Nanobody design against a Nocardia DUF732 domain-containing protein

Target sequence: EAPERPQPVPTEAVPPADTSGLSAKDKRFLDELAKQGITPSTPDIALSIGAYVCQGTAAGASDQDLMTFVNAMAGSDPSFDPSKMPVEKAGQIYITTARATYCQ

Starting nanobody, numbered sequentially along the chain: QVKLEESGGGLVQAGRSLRLSCAASEHISSLAFAGWFRQAPGKERESVAVIMVEGDLTSYADSVKGRFTISRDNAKKTLYLQMNSLKPEDTAVYYCAAVSRSNLGKISWGQGTQVTVSS

Co-folded model of the target and the binder:
Amino acid sequence: EAPERPQPVPTEAVPPADTSGLSAKDKRFLDELAKQGITPSTPDIALSIGAYVCQGTAAGASDQDLMTFVNAMAGSDPSFDPSKMPVEKAGQIYITTARATYCQ
Amino acid sequence: QVKLEESGGGLVQAGRSLRLSCAASEHISSLAFAGWFRQAPGKERESVAVIMVEGDLTSYADSVKGRFTISRDNAKKTLYLQMNSLKPEDTAVYYCAAVSRSNLGKISWGQGTQVTVSS
């Protein structure tokens, strides 16, 4: 049997494509990202990026300012492969996709 | 709008450690994002370490993973960057940046602190 403490602490917010608690809008955003080649390792990162894009856009943030933190978070995602897509492109996809789906 | 001031830079020998501090005018918990960026001469500014504050999610550039650690002290309104095993390639001006939850339309930047790593 495993050591004490079961390292698999998977009971809190376990996300193997876990969509419990996700709205239809959340799912459309994630689906569209996947169609564009972005499959975030967890929904939480992508949804937080989307929320930032929407709220920052409404507050007048430039795309360049939005991309500063969006690119940092997208590029460090364990599932992100920079040999298949430059991080700047991933950031733009996040921004464009959020505005078309999540911000509606 | 949040004000940011970096400190802790300087000249350090390769292999040694340095800790940068970023004093903020508001609690770190009031920020949406905060992080460290750097710019070496003749290069574009790059992200080093970023935290998405609400989820406590951190991001590191591949070149610093395992060597640098971002952290915060909410009571002291301070963001830190612990830089271990420094290399000459880490030489740059390091900037603190943040987005306050009260003004998501604007990134606030510090003035930068120089880190020079000698071989």
């Amino acid at each position: 049997e495993a050591p004490e403490r079961p390292q698999p602490v998977p009971t809190e917010a376990v996300p193997p494509a876990d969509t419990s608690g996700l709205s239809a809008k959340d799912k459309r955003f994630l689906d569209e990202l996947a169609k564009q080649g972005i499959t975030p390792s967890t929904p939480d990162i992508a949804l937080s990026i989307g929320a930032y894009v929407c709220q920052g856009t409404a507050a007048g943030a430039s795309d360049q300012d939005l991309m500063t933190f969006v690119n940092a978070m997208a590029g460090s995602d364990p599932s992100f492969d920079p040999s298949k897509m430059p991080v700047e492109k991933a950031g733009q996809i996040y921004i464009t996709t959020a505005r078309a789906t999540y911000c509606q | 709008q949040v004000k940011l001031e970096e400190s802790g830079g300087g000249l350090v020998q390769a292999g040694r450690s340095l800790r940068l501090s970023c004093a903020a005018s508001e609690h770190i918990s009031s920020l949406a994002f905060a992080g460290w960026f750097r710019q070496a001469p003749g290069k574009e500014r790059e992200s080093v370490a970023v935290i998405m504050v609400e989820g406590d999610l951190t991001s590191y550039a591949d070149s610093v993973k395992g060597r640098f650690t971002i952290s915060r002290d909410n009571a002291k309104k301070t963001l830190y960057l612990q830089m271990n095993s420094l290399k000459p390639e880490d030489t740059a001006v390091y900037y603190c940046a943040a987005v306050s939850r009260s003004n998501l339309g604007k990134i606030s930047w510090g003035q930068g602190t120089q880190v020079t790593v000698s071989s």

All structures and outcomes here are model predictions, not experimental measurements.

Step 1 introduces Gly35→Leu in CDR1 and Leu104→Met in CDR3, and the modelled interaction gets much weaker. Originally, Gly35 grazes target Phe69 and Leu104 rests against target Gln55. The variant has no reliable pose, so crowding near Phe69 is only a possible explanation.

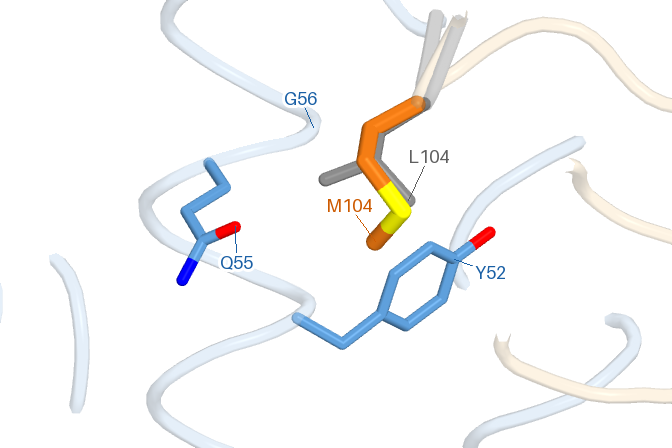
Leu104→Met, overlaid on the earlier pose near target Tyr52, Gln55 and Gly56, with the old side chain gray, the new one orange and target residues blue. These views use one predicted model apiece and draw its polar contacts as dashes; the description keeps to bonds found in a majority of the models.

Step 2 pairs Val99→Gly with Ile107→Tyr in CDR3, which is expected to reduce affinity sharply. Both original side chains contact target Phe69, and Ile107 also reaches target Asp65 and Thr68. No dependable pose emerges; removing one nonpolar group and enlarging another may spoil the fit around that ring.

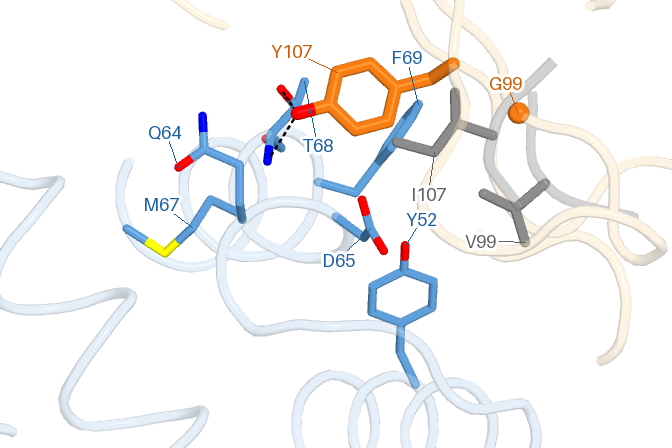
Ile107→Tyr and Val99→Gly near target Tyr52, Asp65, Thr68 and Phe69.

In step 3, Met52→His in CDR2 and Leu104→Gln greatly weaken the modelled interaction. Met52 had leaned on target Ser48 and Met73, and Leu104 on target Gln55. Both replacements are more polar and perhaps costlier to bury, but the pose is too uncertain to tell.

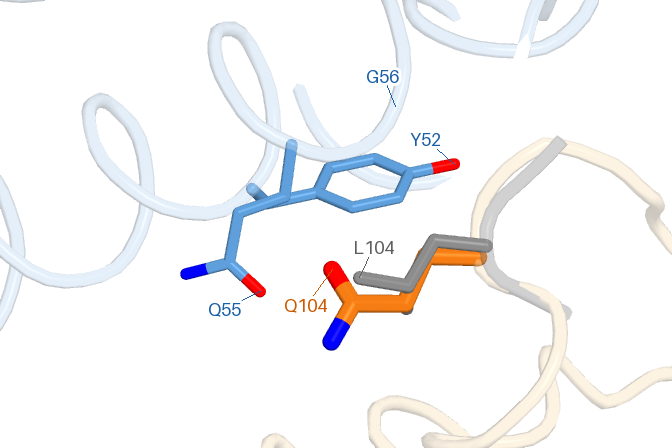
Leu104→Gln, overlaid on the earlier pose beside target Tyr52, Gln55 and Gly56.

Step 4 makes Gly105→Phe alone, and predicted affinity falls steeply. This CDR3 glycine skims target Gly56, Ala59, Gly60, Ala61 and Asp65, where a helix runs into a loop. The variant finds no convincing pose, suggesting that a rigid ring fits badly so near the target backbone.

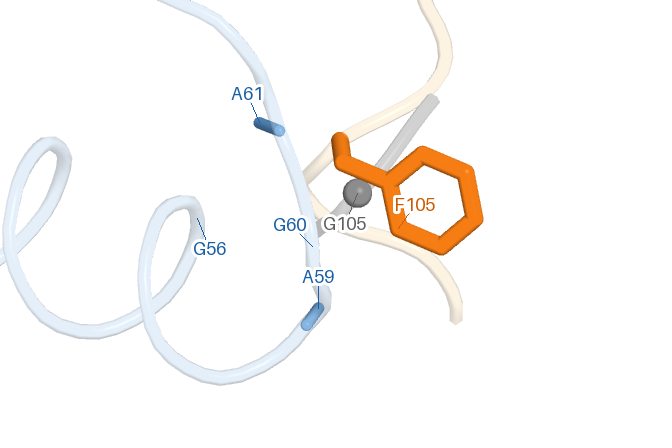
Gly105→Phe beside target Gly56, Ala59, Gly60 and Ala61.

With Gly105→Thr in step 5, the modelled interaction gets weaker. Threonine settles against target Ala59 and Ala61, but binder Val50 and Ser59 lose their contact and backbone hydrogen bond, respectively, with target Ala72, and Ile107 leaves target Asp65. The branched side chain may nudge the binder out of place.

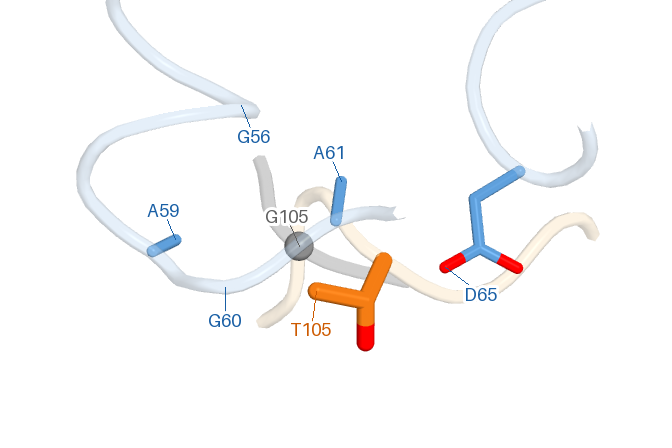
Gly105→Thr among target Gly56, Ala59, Gly60, Ala61 and Asp65.

Step 6, Gly35→Ile with Ile107→Asn, is expected to reduce affinity greatly. Ile35 presses on target Phe69 and Ala72, while Asn107 keeps the Phe69 contact and hydrogen-bonds to target Tyr52 and the Asp65 backbone. However, binder Val50 loses Phe69, and Ser59 loses its hydrogen bonds to target Ala72 and Ser76. The new contacts apparently cannot repay the disturbance.

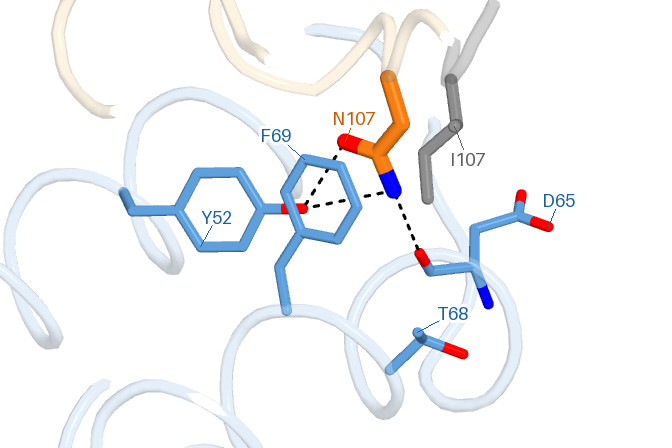
Ile107→Asn with target Tyr52, Asp65, Thr68 and Phe69.

Step 7 combines Ala97→Leu and Ile107→Tyr, and the modelled interaction is far weaker. Ala97, at the base of CDR3, only brushes target Phe69, which Ile107 contacts directly. Enlarging both could overfill this space, though there is no trustworthy pose to check.

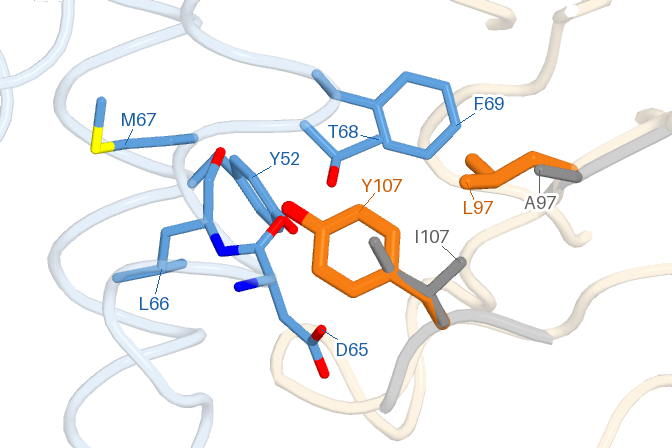
Ile107→Tyr and Ala97→Leu, overlaid on the earlier pose near target Tyr52, Asp65, Thr68 and Phe69.

For step 8, Phe33→Lys in CDR1 and Leu104→Gly bring a large drop in predicted affinity. Phe33 had lain against target Tyr52, Phe69 and Met73; lysine gives up Tyr52 and hydrogen-bonds to target Ser48. Gly104 hardly reaches target Gln55, and binder Met52 loses Ser48. A charge in this hydrophobic patch and the missing leucine could each be costly.

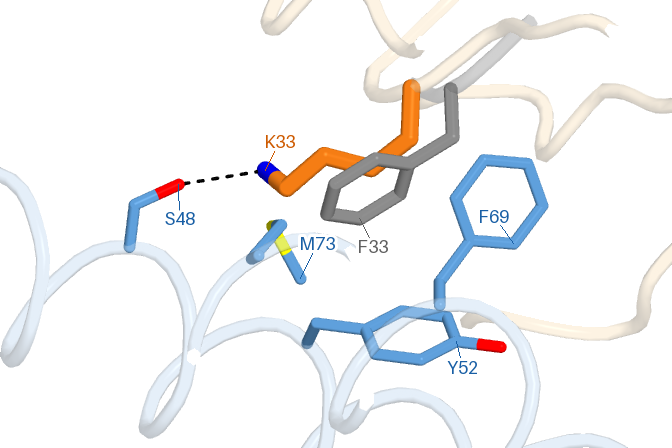
Phe33→Lys with target Ser48, Tyr52, Phe69 and Met73.

Step 9 brings Ser59→Arg in CDR2 and Ile107→Arg, leaving the modelled interaction much weaker. The pose shifts, and neither arginine holds a stable contact. Lost are the serine's hydrogen bonds to target Ala72 and Ser76 and the isoleucine's packing on target Phe69, roles that long, charged side chains may fill poorly.

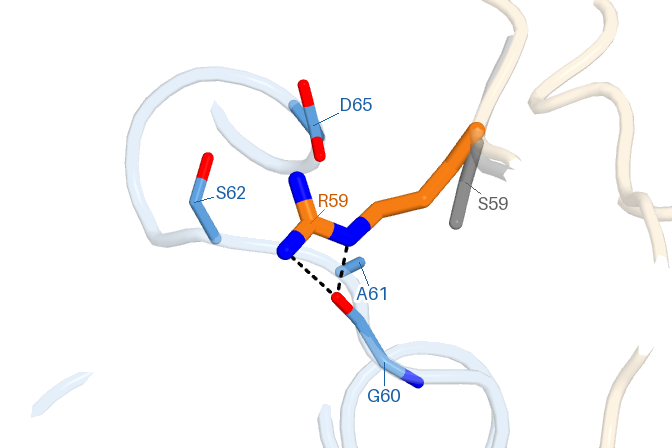
Ser59→Arg, with the old binder overlaid on the new pose, and target Gly60, Ala61, Ser62 and Asp65.

Step 10 joins Ala34→Met in CDR1 to Gly105→Phe and is expected to reduce affinity severely. Ala34 had only grazed target Phe69, and the variant lacks a credible pose. Phe105 behaves this way alone, so little can be learned about the methionine.

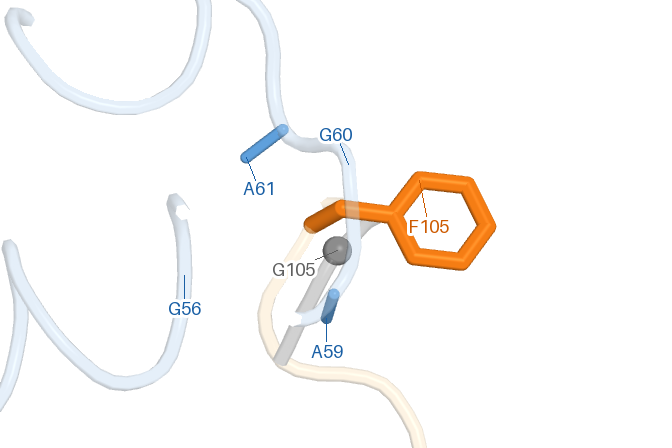
Gly105→Phe next to target Gly56, Ala59, Gly60 and Ala61.

Step 11 makes Phe33→Ile, and the modelled interaction gets stronger. Isoleucine keeps target Tyr52 and Phe69 but releases Met73. In the framework, Phe37 gains target Ala72 and Lys65 hydrogen-bonds to the backbone of target Ser76, while binder Ser59 loses its hydrogen bonds and Val50 leaves Ala72. A smaller hydrophobic side chain probably lets the surfaces seat better. This design becomes the running best.

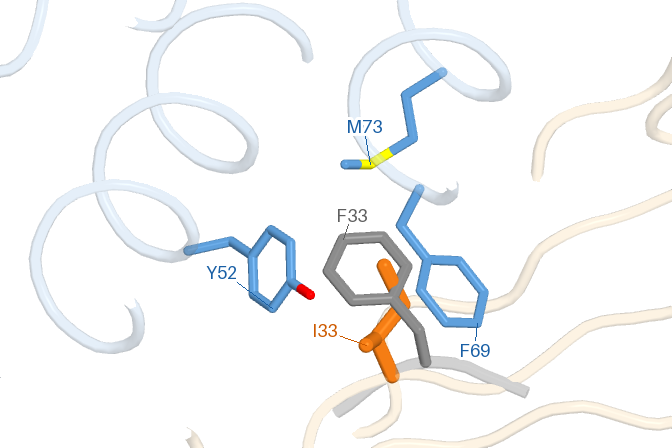
Phe33→Ile against target Tyr52, Phe69 and Met73.

In step 12, Ile33→Gln and Gly35→Ser cut predicted affinity heavily. No reliable pose remains. Both mutations put polar groups near target Phe69, where Ile33 had supplied nonpolar packing, so unsatisfied hydrogen-bonding groups are a plausible cause.

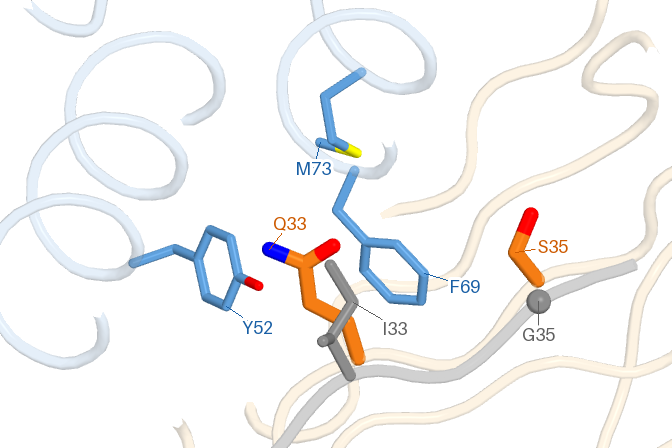
Ile33→Gln and Gly35→Ser near target Tyr52, Phe69 and Met73.

Step 13 tries Ser59→Ile and Leu104→Val, and the modelled interaction stays about the same. Ile59 turns light contact into packing on target Met73 and Ser76, and Val104 trades target Gln55 for Tyr52 and Gly56. Binder Lys65 loses its hydrogen bond and Ile107 leaves target Asp65, perhaps cancelling any gain. Neither mutation is kept.

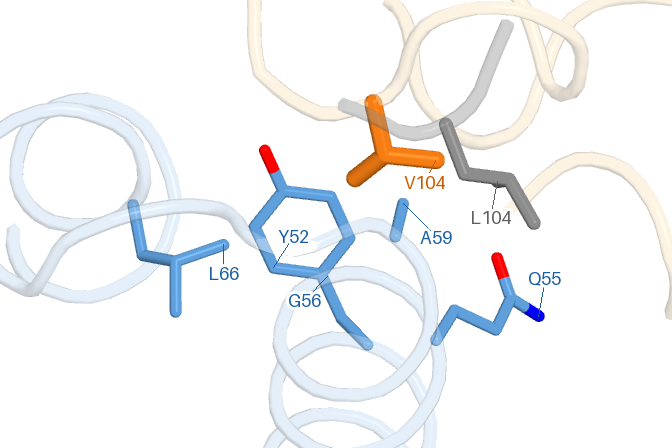
Leu104→Val near target Tyr52, Gln55, Gly56 and Ala59.

Step 14, Arg101→Phe with Gly105→Arg in CDR3, is expected to enhance affinity. Phe101 brushes target Gln55, where arginine made no lasting contact. Arg105 lies along target Gly60 and Ala61, and Leu104 gains target Ala59, although Ile107 loses target Asp65. A flexible, unbranched chain may follow this loop better than phenylalanine or threonine, but the credit cannot be divided. Both mutations join the running best.

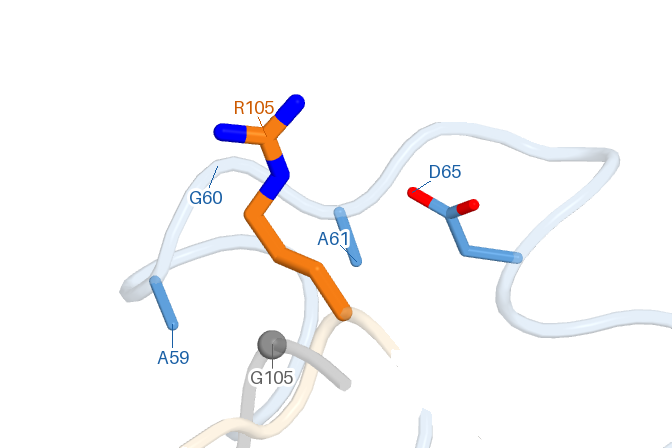
Gly105→Arg beside target Ala59, Gly60, Ala61 and Asp65.

After Ala97→Phe in step 15, the modelled interaction gets far weaker. The ring contacts target Phe69, as alanine does in the running best, but the pose moves. Framework Phe37 exchanges target Thr68 and Phe69 for Met73, and framework Ser47 loses target Ala72. There seems to be too little room for a ring.

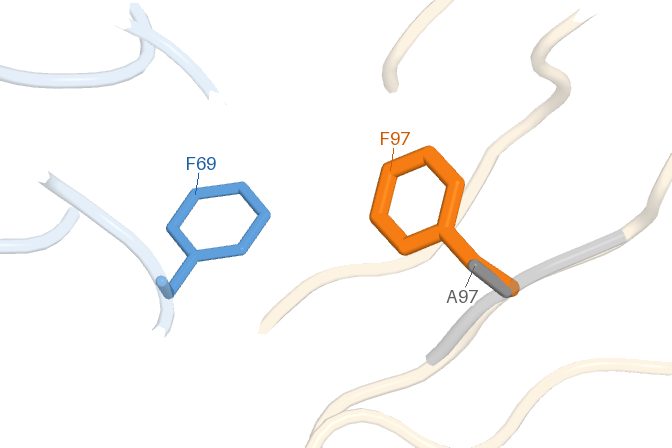
Ala97→Phe and target Phe69, with the old binder overlaid on the new pose.

Step 16 makes Gly55→Pro and Leu57→Phe in CDR2, and predicted affinity rises. Proline meets target Ser48 and Ala51, where glycine had no stable contact. Phe57 keeps the leucine's contact with target Ile45 and adds Ser48 and Met73, which binder Met52 releases. Binder Ser59 regains its hydrogen bond to target Ser76, and Phe101 settles onto target Gln55. The pair probably covers more nonpolar surface, and proline may stiffen the loop. Both are carried forward.

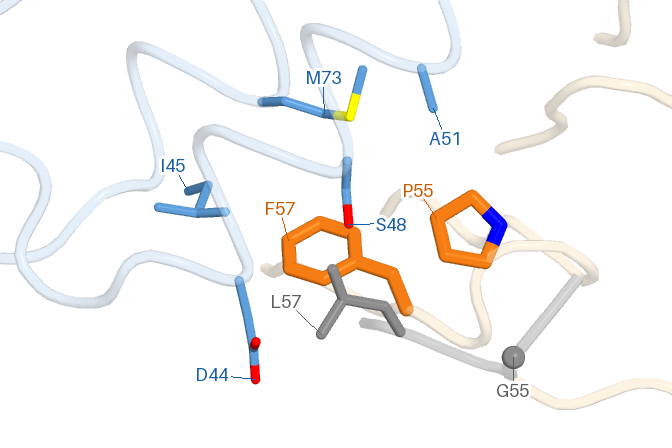
Leu57→Phe and Gly55→Pro with target Asp44, Ile45, Ser48, Ala51 and Met73.

Step 17 combines Ala32→Ser in CDR1 with Arg105→Tyr, which is expected to reduce affinity. Ser32 and the backbone of binder Glu54 gain hydrogen bonds to target Gln55, while Tyr105 keeps target Ala61 and swaps Gly60 for Asp65. These contacts do not explain the decline, though a ring at 105 was also unfavorable earlier.

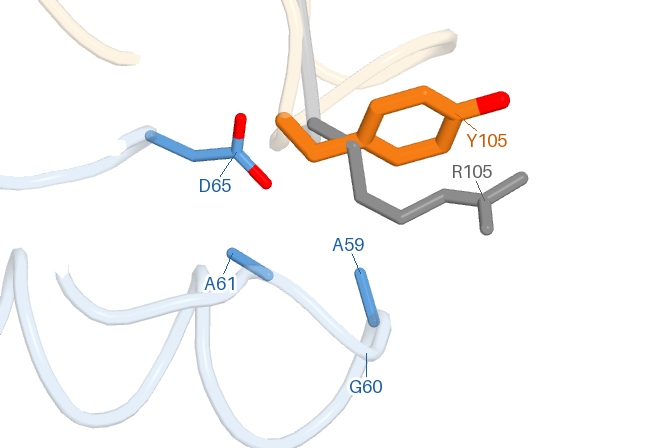
Arg105→Tyr beside target Ala59, Gly60, Ala61 and Asp65.

The best design overall comes from step 16 and carries Phe33→Ile, Gly55→Pro, Leu57→Phe, Arg101→Phe and Gly105→Arg. Its modelled interaction is far stronger than the starting design's, and its interface is confidently predicted.

Final nanobody: QVKLEESGGGLVQAGRSLRLSCAASEHISSLAIAGWFRQAPGKERESVAVIMVEPDFTSYADSVKGRFTISRDNAKKTLYLQMNSLKPEDTAVYYCAAVSFSNLRKISWGQGTQVTVSS

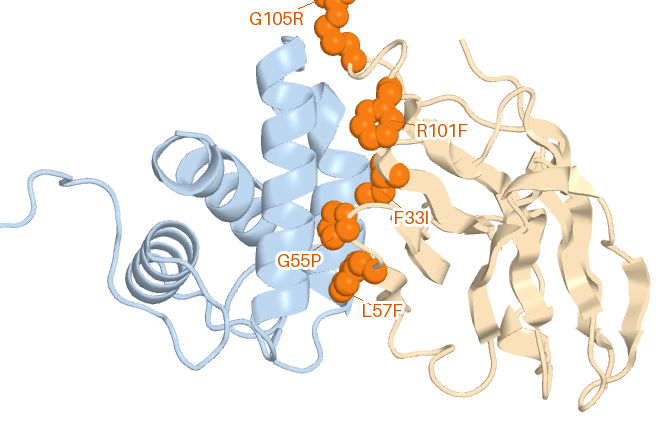
The final complex, with the target pale blue, the binder pale orange and side chains that differ from the start as orange spheres.

The predictions favor close, nonpolar packing around target Phe69, supplied by binder Ile33, Phe37, Val50, Val99 and Ile107. Ile33, the only gain isolated by a single mutation, also reaches target Tyr52 and Met73 in the final model. Framework Trp109 and Ser47 cover target Thr68 and Ala72. Around this core, the models favor Pro55 with Phe57 over target Ile45, Ser48 and Ala51, and Phe101 at target Gln55 together with a flexible Arg105 along the target's Gly60–Ala61 loop. Binder Ser59 and Lys65 hydrogen-bond to target Ser76, although position 59 and Leu104 jointly tolerate aliphatic replacements.

The predictions argue against rings at binder positions 97 and 105, and against threonine at 105. On weaker evidence, from paired mutations only, they favor keeping Gly35 and Ile107 and avoiding polar or charged side chains at 33. Added hydrogen bonds alone do not ensure a stronger modelled interaction.